User: What surface of urease subunit gamma from Nitrososphaerota does this nanobody cover?

Target: MIDIQIIIKGEKAQNSFSQKYYYPHESDEEIFFNSVQLVIARIEKKLKINLNEVLTIFLDFLVREHRKKRDIDEIKENLSKLLTHDQVLIGVPELVKKIEFSGRIDLNPKFTIVLNEPILIPEYIIKA

Nanobody: EVQLVESGGGLVQAGGSLRLSCVASGIKLNGAYAAWYRQPPGNERDWVATIFIAYTDYADSVKGRFTVSRDNAKNTLYLQMNSLEPEDTATYYCWDGRTDIWGQGTLVTVSS

Folding the sequences together gives this model.
């Protein structure tokens, strides 16, 4: 079971949004897994991915690491290592600058993870 | 039908190297979440390494000695094991996170 809400907080309220991921059964999770496969295929073709595709990749990693009982602080740290700025569309790193995952996976206790700048923009790009 | 088949195990002297392979059929591994595990004799299965897209991670006991990689053209996951120690003796398993399928395992024995 996956029951996760993702909240992206922009610099101003109009840049914030939330999305709910709810897959109560394994057959429902298969739908999510198929969407992960499509995003991975785009990444392997060297296509840049959009915001929703980034969230799909982050959630897949979170779910798998959490099910393997990886420590939450380690999952948080490692989420910042999944994607680089050149794999995503222009503007996406700024959109995910502050992101919150909250909810539960399987019968485990509810948790919250807050990420800051999980996709870094190199200084040379910012100044250009 | 999805299958994972490990190979490359064998007997090796301490300090030696081995390269394990995991060939998948019925599914494309691509960048999907996958891992290597090992089961030492008489013990539980332990996590060794994870790969997801470009991300890799390793158990502390193998960091700096083992490298996980994949070749999408050959639909194969690899584990390069260097500076092997007797404590690395185990059956090594490939695991696909998408299907939750395990290979049959390949035995690695490291002698003193």
């Amino acid at each position: 079971m996956i029951d996760i809400q993702i909240i992206i907080k922009g610099e101003k309220a109009q840049n914030s949004f939330s999305q709910k991921y709810y897959y109560p059964h394994e057959s429902d999770e298969e739908i999510f897994f198929n969407s992960v496969q499509l995003v991975i295929a785009r990444i392997e073709k060297k296509l840049k991915i959009n915001l929703n595709e980034v969230l799909t990749i982050f959630l897949d990693f979170l779910v798998r690491e959490h099910r393997k009982k990886r420590d939450i602080d380690e999952i948080k740290e490692n989420l910042s290592k999944l994607l680089t700025h050149d794999q995503v569309l222009i503007g996406v790193p700024e959109l995910v600058k502050k992101i919150e995952f909250s909810g539960r996976i399987d019968l485990n206790p509810k948790f919250t993870i807050v990420l800051n700048e999980p996709i870094l923009i190199p200084e040379y790009i910012i100044k250009a | 039908e999805v299958q994972l088949v490990e190979s490359g195990g064998g007997l090796v002297q301490a300090g030696g190297s081995l390269r394990l392979s995991c060939v998948a059929s019925g599914i494309k591994l691509n960048g999907a979440y996958a891992a290597w595990y090992r089961q030492p004799p008489g013990n539980e299965r332990d996590w060794v390494a994870t790969i997801f897209i470009a991300y890799t991670d390793y158990a502390d006991s193998v960091k700096g000695r083992f490298t996980v990689s994949r070749d999408n053209a050959k639909n194969t996951l690899y584990l390069q094991m260097n500076s092997l120690e007797p404590e690395d003796t185990a059956t090594y398993y490939c695991w696909d996170g998408r299907t939750d399928i395990w290979g049959q395992g390949t035995l690695v024995t490291v002698s003193s």

Expert: A mostly helical face, where the target's I43, I57, F61 and L82 lie among charged residues such as E44, D60, R64, E65 and K68. All structures and binding effects here are computed, not measured. Numbering is sequential along each chain, not an antibody scheme.

User: The binder's N30 rests on target E44, and its R98 hydrogen-bonds to target Q37. Does N30->G + R98->F make predicted binding less effective?

Expert: Yes, far less. No reliable pose emerges, and neither change can be singled out.

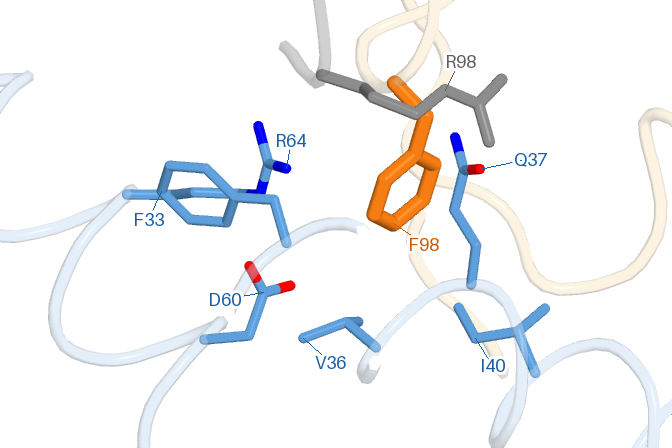
R98->F near target Q37 and R64, with old side chains gray, new ones orange and target residues blue. Throughout, dashed lines are the polar contacts of just the one model drawn; the text goes by what most predictions agree on, which may be fewer bonds.

User: Binder Y55 lies against target F61, K81 and L82 and hydrogen-bonds to N78. Does Y55->L + R98->Y, which also replaces Q37's partner, hurt predicted binding?

Expert: Yes, it hurts. L55 keeps the packing without the hydrogen bond, while Y98 leaves Q37 for target V36, D60 and R64. Binder G31 also loses its backbone bond to E44. Either change could be responsible.

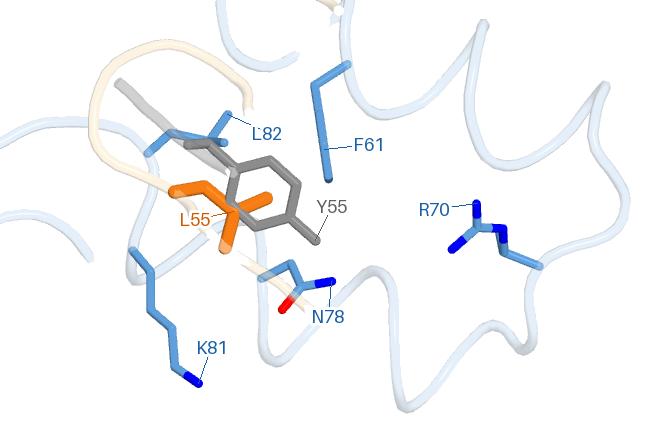
Y55->L beside target F61, N78, K81 and L82.

User: Binder F52 touches target I57, D60, F61 and L82. Would F52->Y help or hurt?

Expert: It is predicted to help, and becomes the running best. The ring keeps its hydrophobic neighbors while the added hydroxyl hydrogen-bonds to D60, probably satisfying a carboxylate that phenylalanine can only touch.

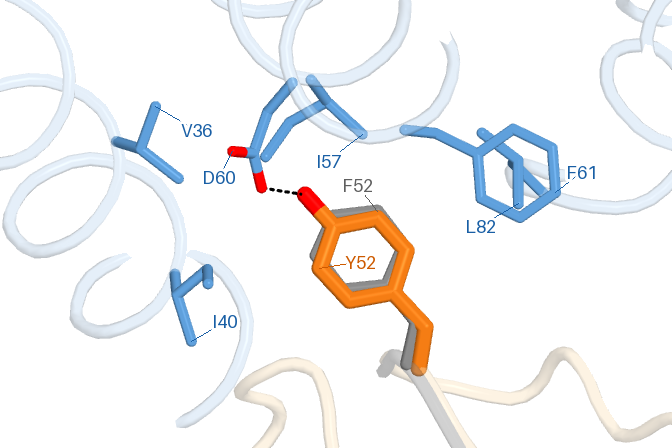
F52->Y among target I57, D60, F61 and L82.

User: Y52->H + R98->F alters that tyrosine and the arginine against target Q37. Does this variant outperform the running best?

Expert: No, it is predicted to underperform badly, with no dependable pose. Histidine may be too small and polar here, but R98->F confounds that reading.

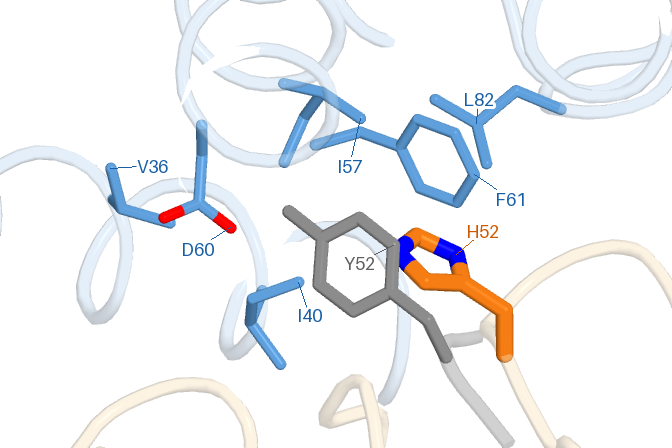
Y52->H near target I57, D60 and F61.

User: Binder T56 has no steady contact, while Y52 bonds to target D60. What's the likely effect of Y52->F + T56->I?

Expert: Likely a large loss in binding. F52 retains the hydrophobic packing but cannot bond to D60, and I56 finds no partner. The missing hydroxyl plausibly contributes, though I56 may too.

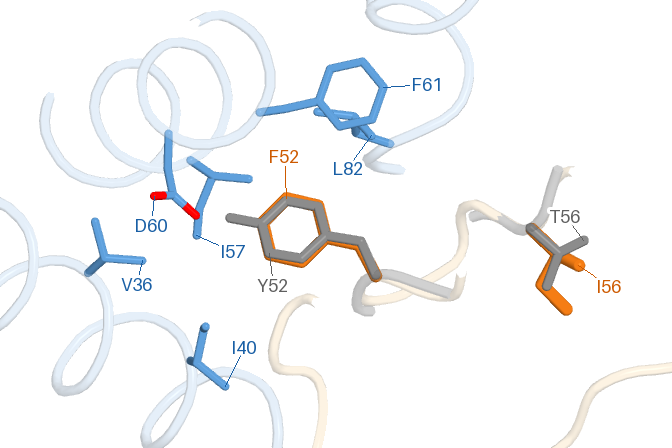
Y52->F + T56->I, with target I57, D60 and F61.

User: Binder Y33 lies against target R64 and hydrogen-bonds to E65. Does Y33->D + Y52->F, again changing D60's partner, make the binder less effective?

Expert: Yes, far less, by prediction. D33 forms a salt bridge with target K68 but sits near the like-charged E65. Repulsion and the missing D60 bond may both count.

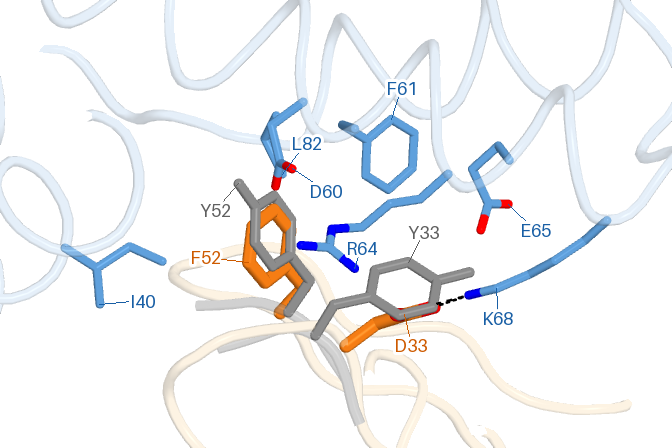
Y33->D + Y52->F near target D60, R64, E65 and K68.

User: Does Y33->N alone, at that same R64 and E65 contact, hurt predicted binding?

Expert: Yes, greatly. N33 only grazes target R64 and K68, and the E65 bond is gone. Since a neutral residue also does poorly, tyrosine's reach and broad ring probably matter.

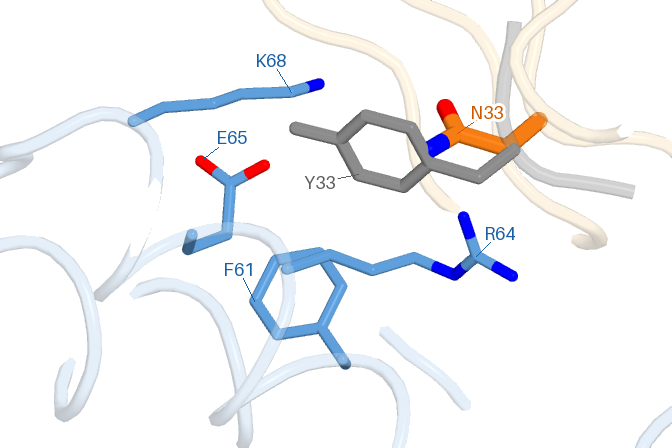
Y33->N beside target R64, E65 and K68.

User: Would Y52->R, amid target I57, F61, L82 and D60, help or hurt?

Expert: Hurt severely, with no credible pose predicted. Arginine could in principle pair with D60, but a flexible, charged chain probably suits the hydrophobic neighbors poorly.

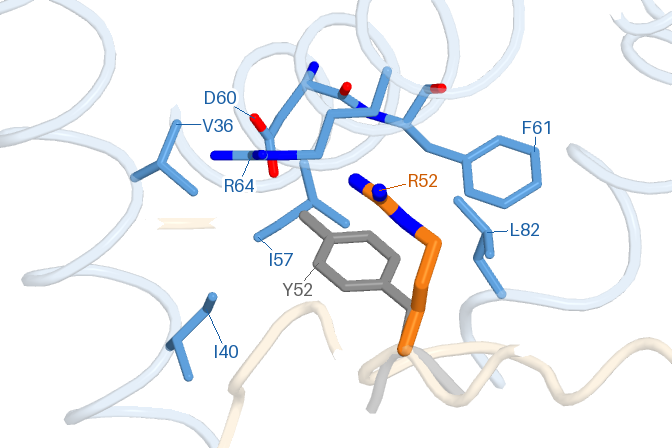
Y52->R laid onto the earlier design's pose, near target I57, D60 and F61.

User: Binder G31's backbone bonds to target E44, and W95 leans on target K68. Does G31->K + W95->Q outperform the running best?

Expert: No, it is predicted to fall far short. K31 touches E44 without the backbone bond, binder N30 leaves E44, and Q95 scarcely reaches K68. Either weakened site could explain it.

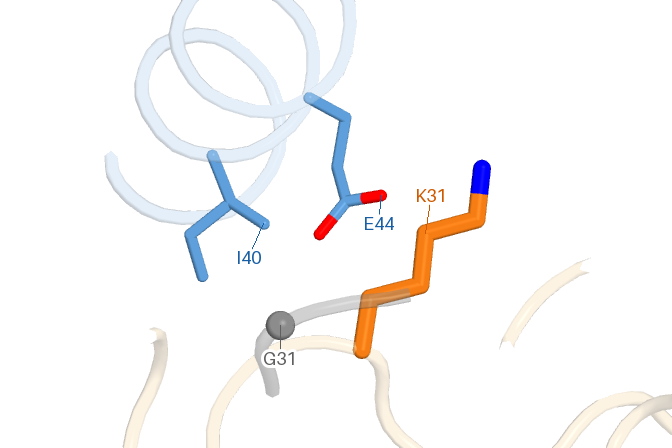
G31->K near target I40 and E44.

User: Binder Y55 hydrogen-bonds to target N78, and G97's backbone to target R64. What's the likely effect of Y55->M + G97->I?

Expert: Likely a large loss. M55 packs much as tyrosine does, and I97 touches R64, but both hydrogen bonds disappear. A branched side chain may distort CDR3, although the changes aren't separated.

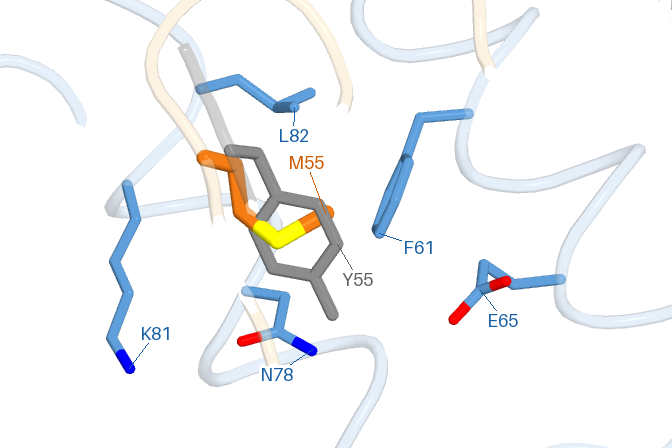
Y55->M beside target F61, N78, K81 and L82.

User: G31->V + R98->Y replaces binder residues touching target E44 and Q37, respectively. Is the binder less effective?

Expert: Yes, much less in the model. V31 makes no lasting contact, N30 leaves E44, and Y98 moves to target I40 and R64. The new packing apparently cannot repay those losses.

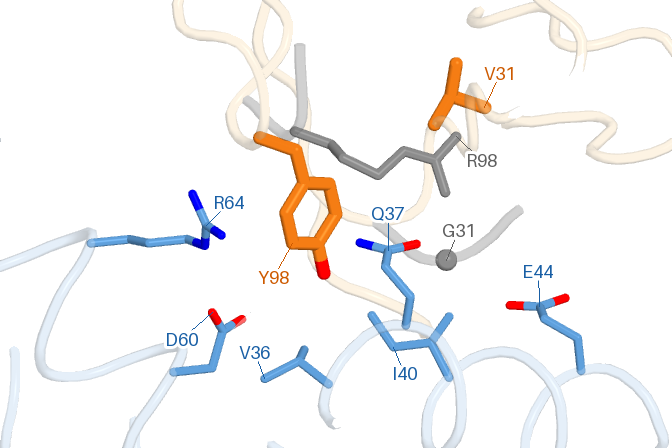
G31->V + R98->Y near target Q37, I40, E44 and R64.

User: Binder I53 nestles against target I43 and I57. Does I53->S hurt predicted binding?

Expert: Yes, heavily. Serine merely brushes target I43 and E44, and is probably too small and polar to cover this hydrophobic patch.

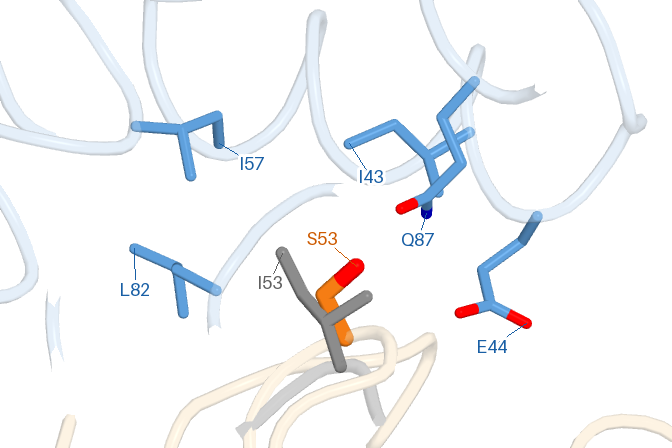
I53->S near target I43, E44 and I57.

User: Would Y52->I help or hurt where the ring meets target I57, F61, L82 and D60?

Expert: Hurt badly; the prediction settles on no clear pose. Hydrophobicity alone seems insufficient without a large aromatic ring.

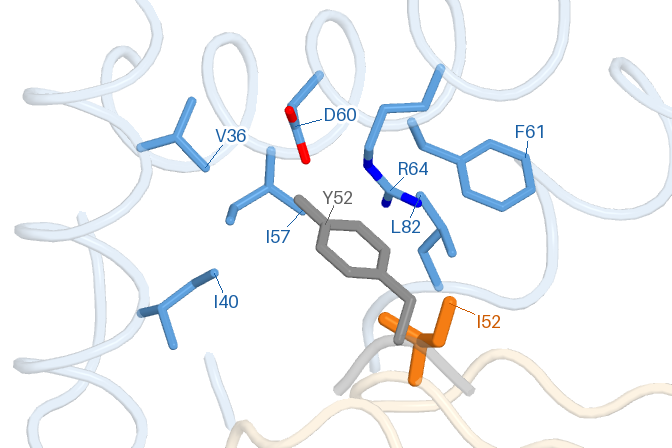
Y52->I among target I57, D60, F61 and L82.

User: Binder T50 only skims target E65. Does T50->G outperform the running best?

Expert: No, it is predicted to do far worse. G50 has no steady contact, and binder Y33 loses its hold on E65. Threonine may support neighboring side chains that bind directly.

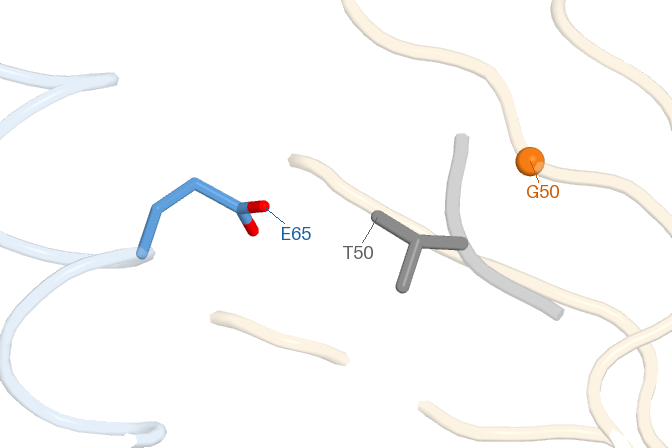
T50->G near target E65.

User: Binder I53 touches target I43 and I57, while Y55 meets F61, N78 and L82. What's the likely effect of I53->L + Y55->L?

Expert: Likely a gain, and this becomes the running best. L53 sits against target I40 and I43. L55 gives up the N78 hydrogen bond but keeps the packing and adds K81, while binder W47 and T50 engage target R70. Better hydrophobic fit is plausible, but neither leucine earns sole credit, and Y55->L loses ground when paired with R98->Y.

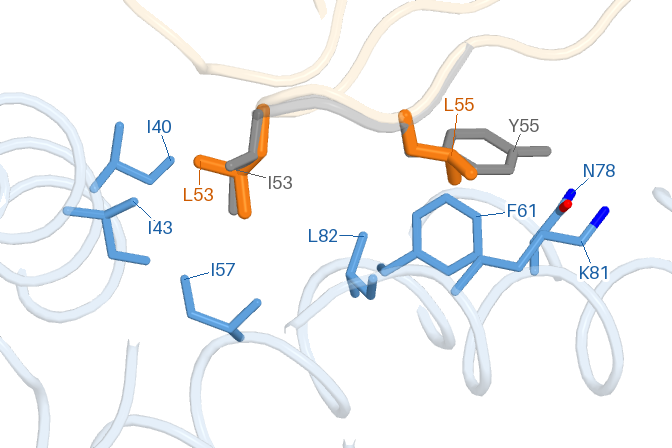
I53->L + Y55->L among target I40, I43, F61, K81 and L82.

User: Binder K28 has no steady partner, and G31's backbone bonds to target E44. Does K28->T + G31->V make the binder less effective?

Expert: Yes, far less, as predicted. Neither new residue holds a contact, and N30 again leaves E44. Every G31 replacement loses these E44 contacts, suggesting the loop needs glycine's compactness, though none is tested alone.

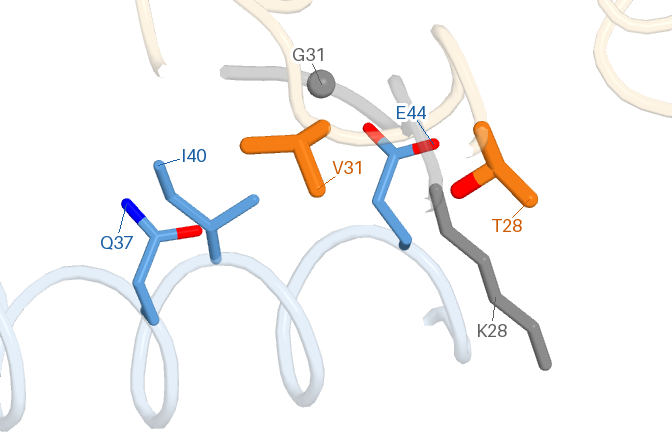
K28->T + G31->V near target Q37, I40 and E44.

User: Which design is best overall?

Expert: The one carrying F52->Y + I53->L + Y55->L, predicted to bind far better than the start, with a confidently modelled interface: EVQLVESGGGLVQAGGSLRLSCVASGIKLNGAYAAWYRQPPGNERDWVATIYLALTDYADSVKGRFTVSRDNAKNTLYLQMNSLEPEDTATYYCWDGRTDIWGQGTLVTVSS

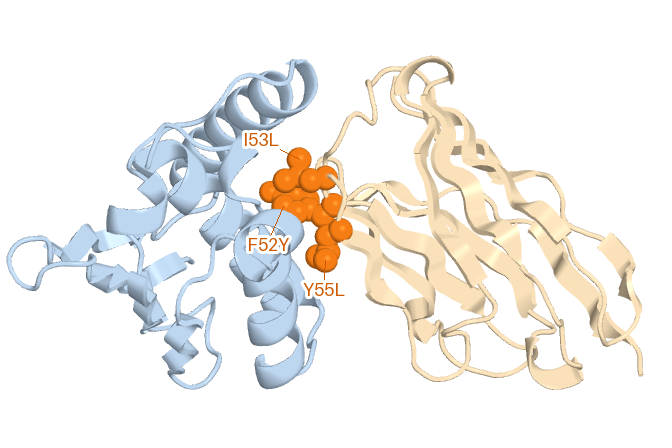
The final complex, target pale blue and binder pale orange, with side chains that differ from the start as orange spheres.

User: What does this target want from a binder?

Expert: The predictions favor a hydrophobic CDR2 surrounded by hydrogen bonds. Binder position 52 wants tyrosine, with its ring against target I57, F61 and L82 and its hydroxyl on D60. Leucines at 53 and 55 work together, covering target I40 and I43 on one side and F61, K81 and L82 on the other. Binder Y33 spans target R64 and E65, apparently supported by T50.

On evidence from paired changes only, the predictions also favor keeping the binder's G31 and G97 for backbone bonds to target E44 and R64, its W95 against K68, and its R98 at Q37. They disfavor arginine or isoleucine at 52, short polar side chains at 33 or 53, and glycine at 50.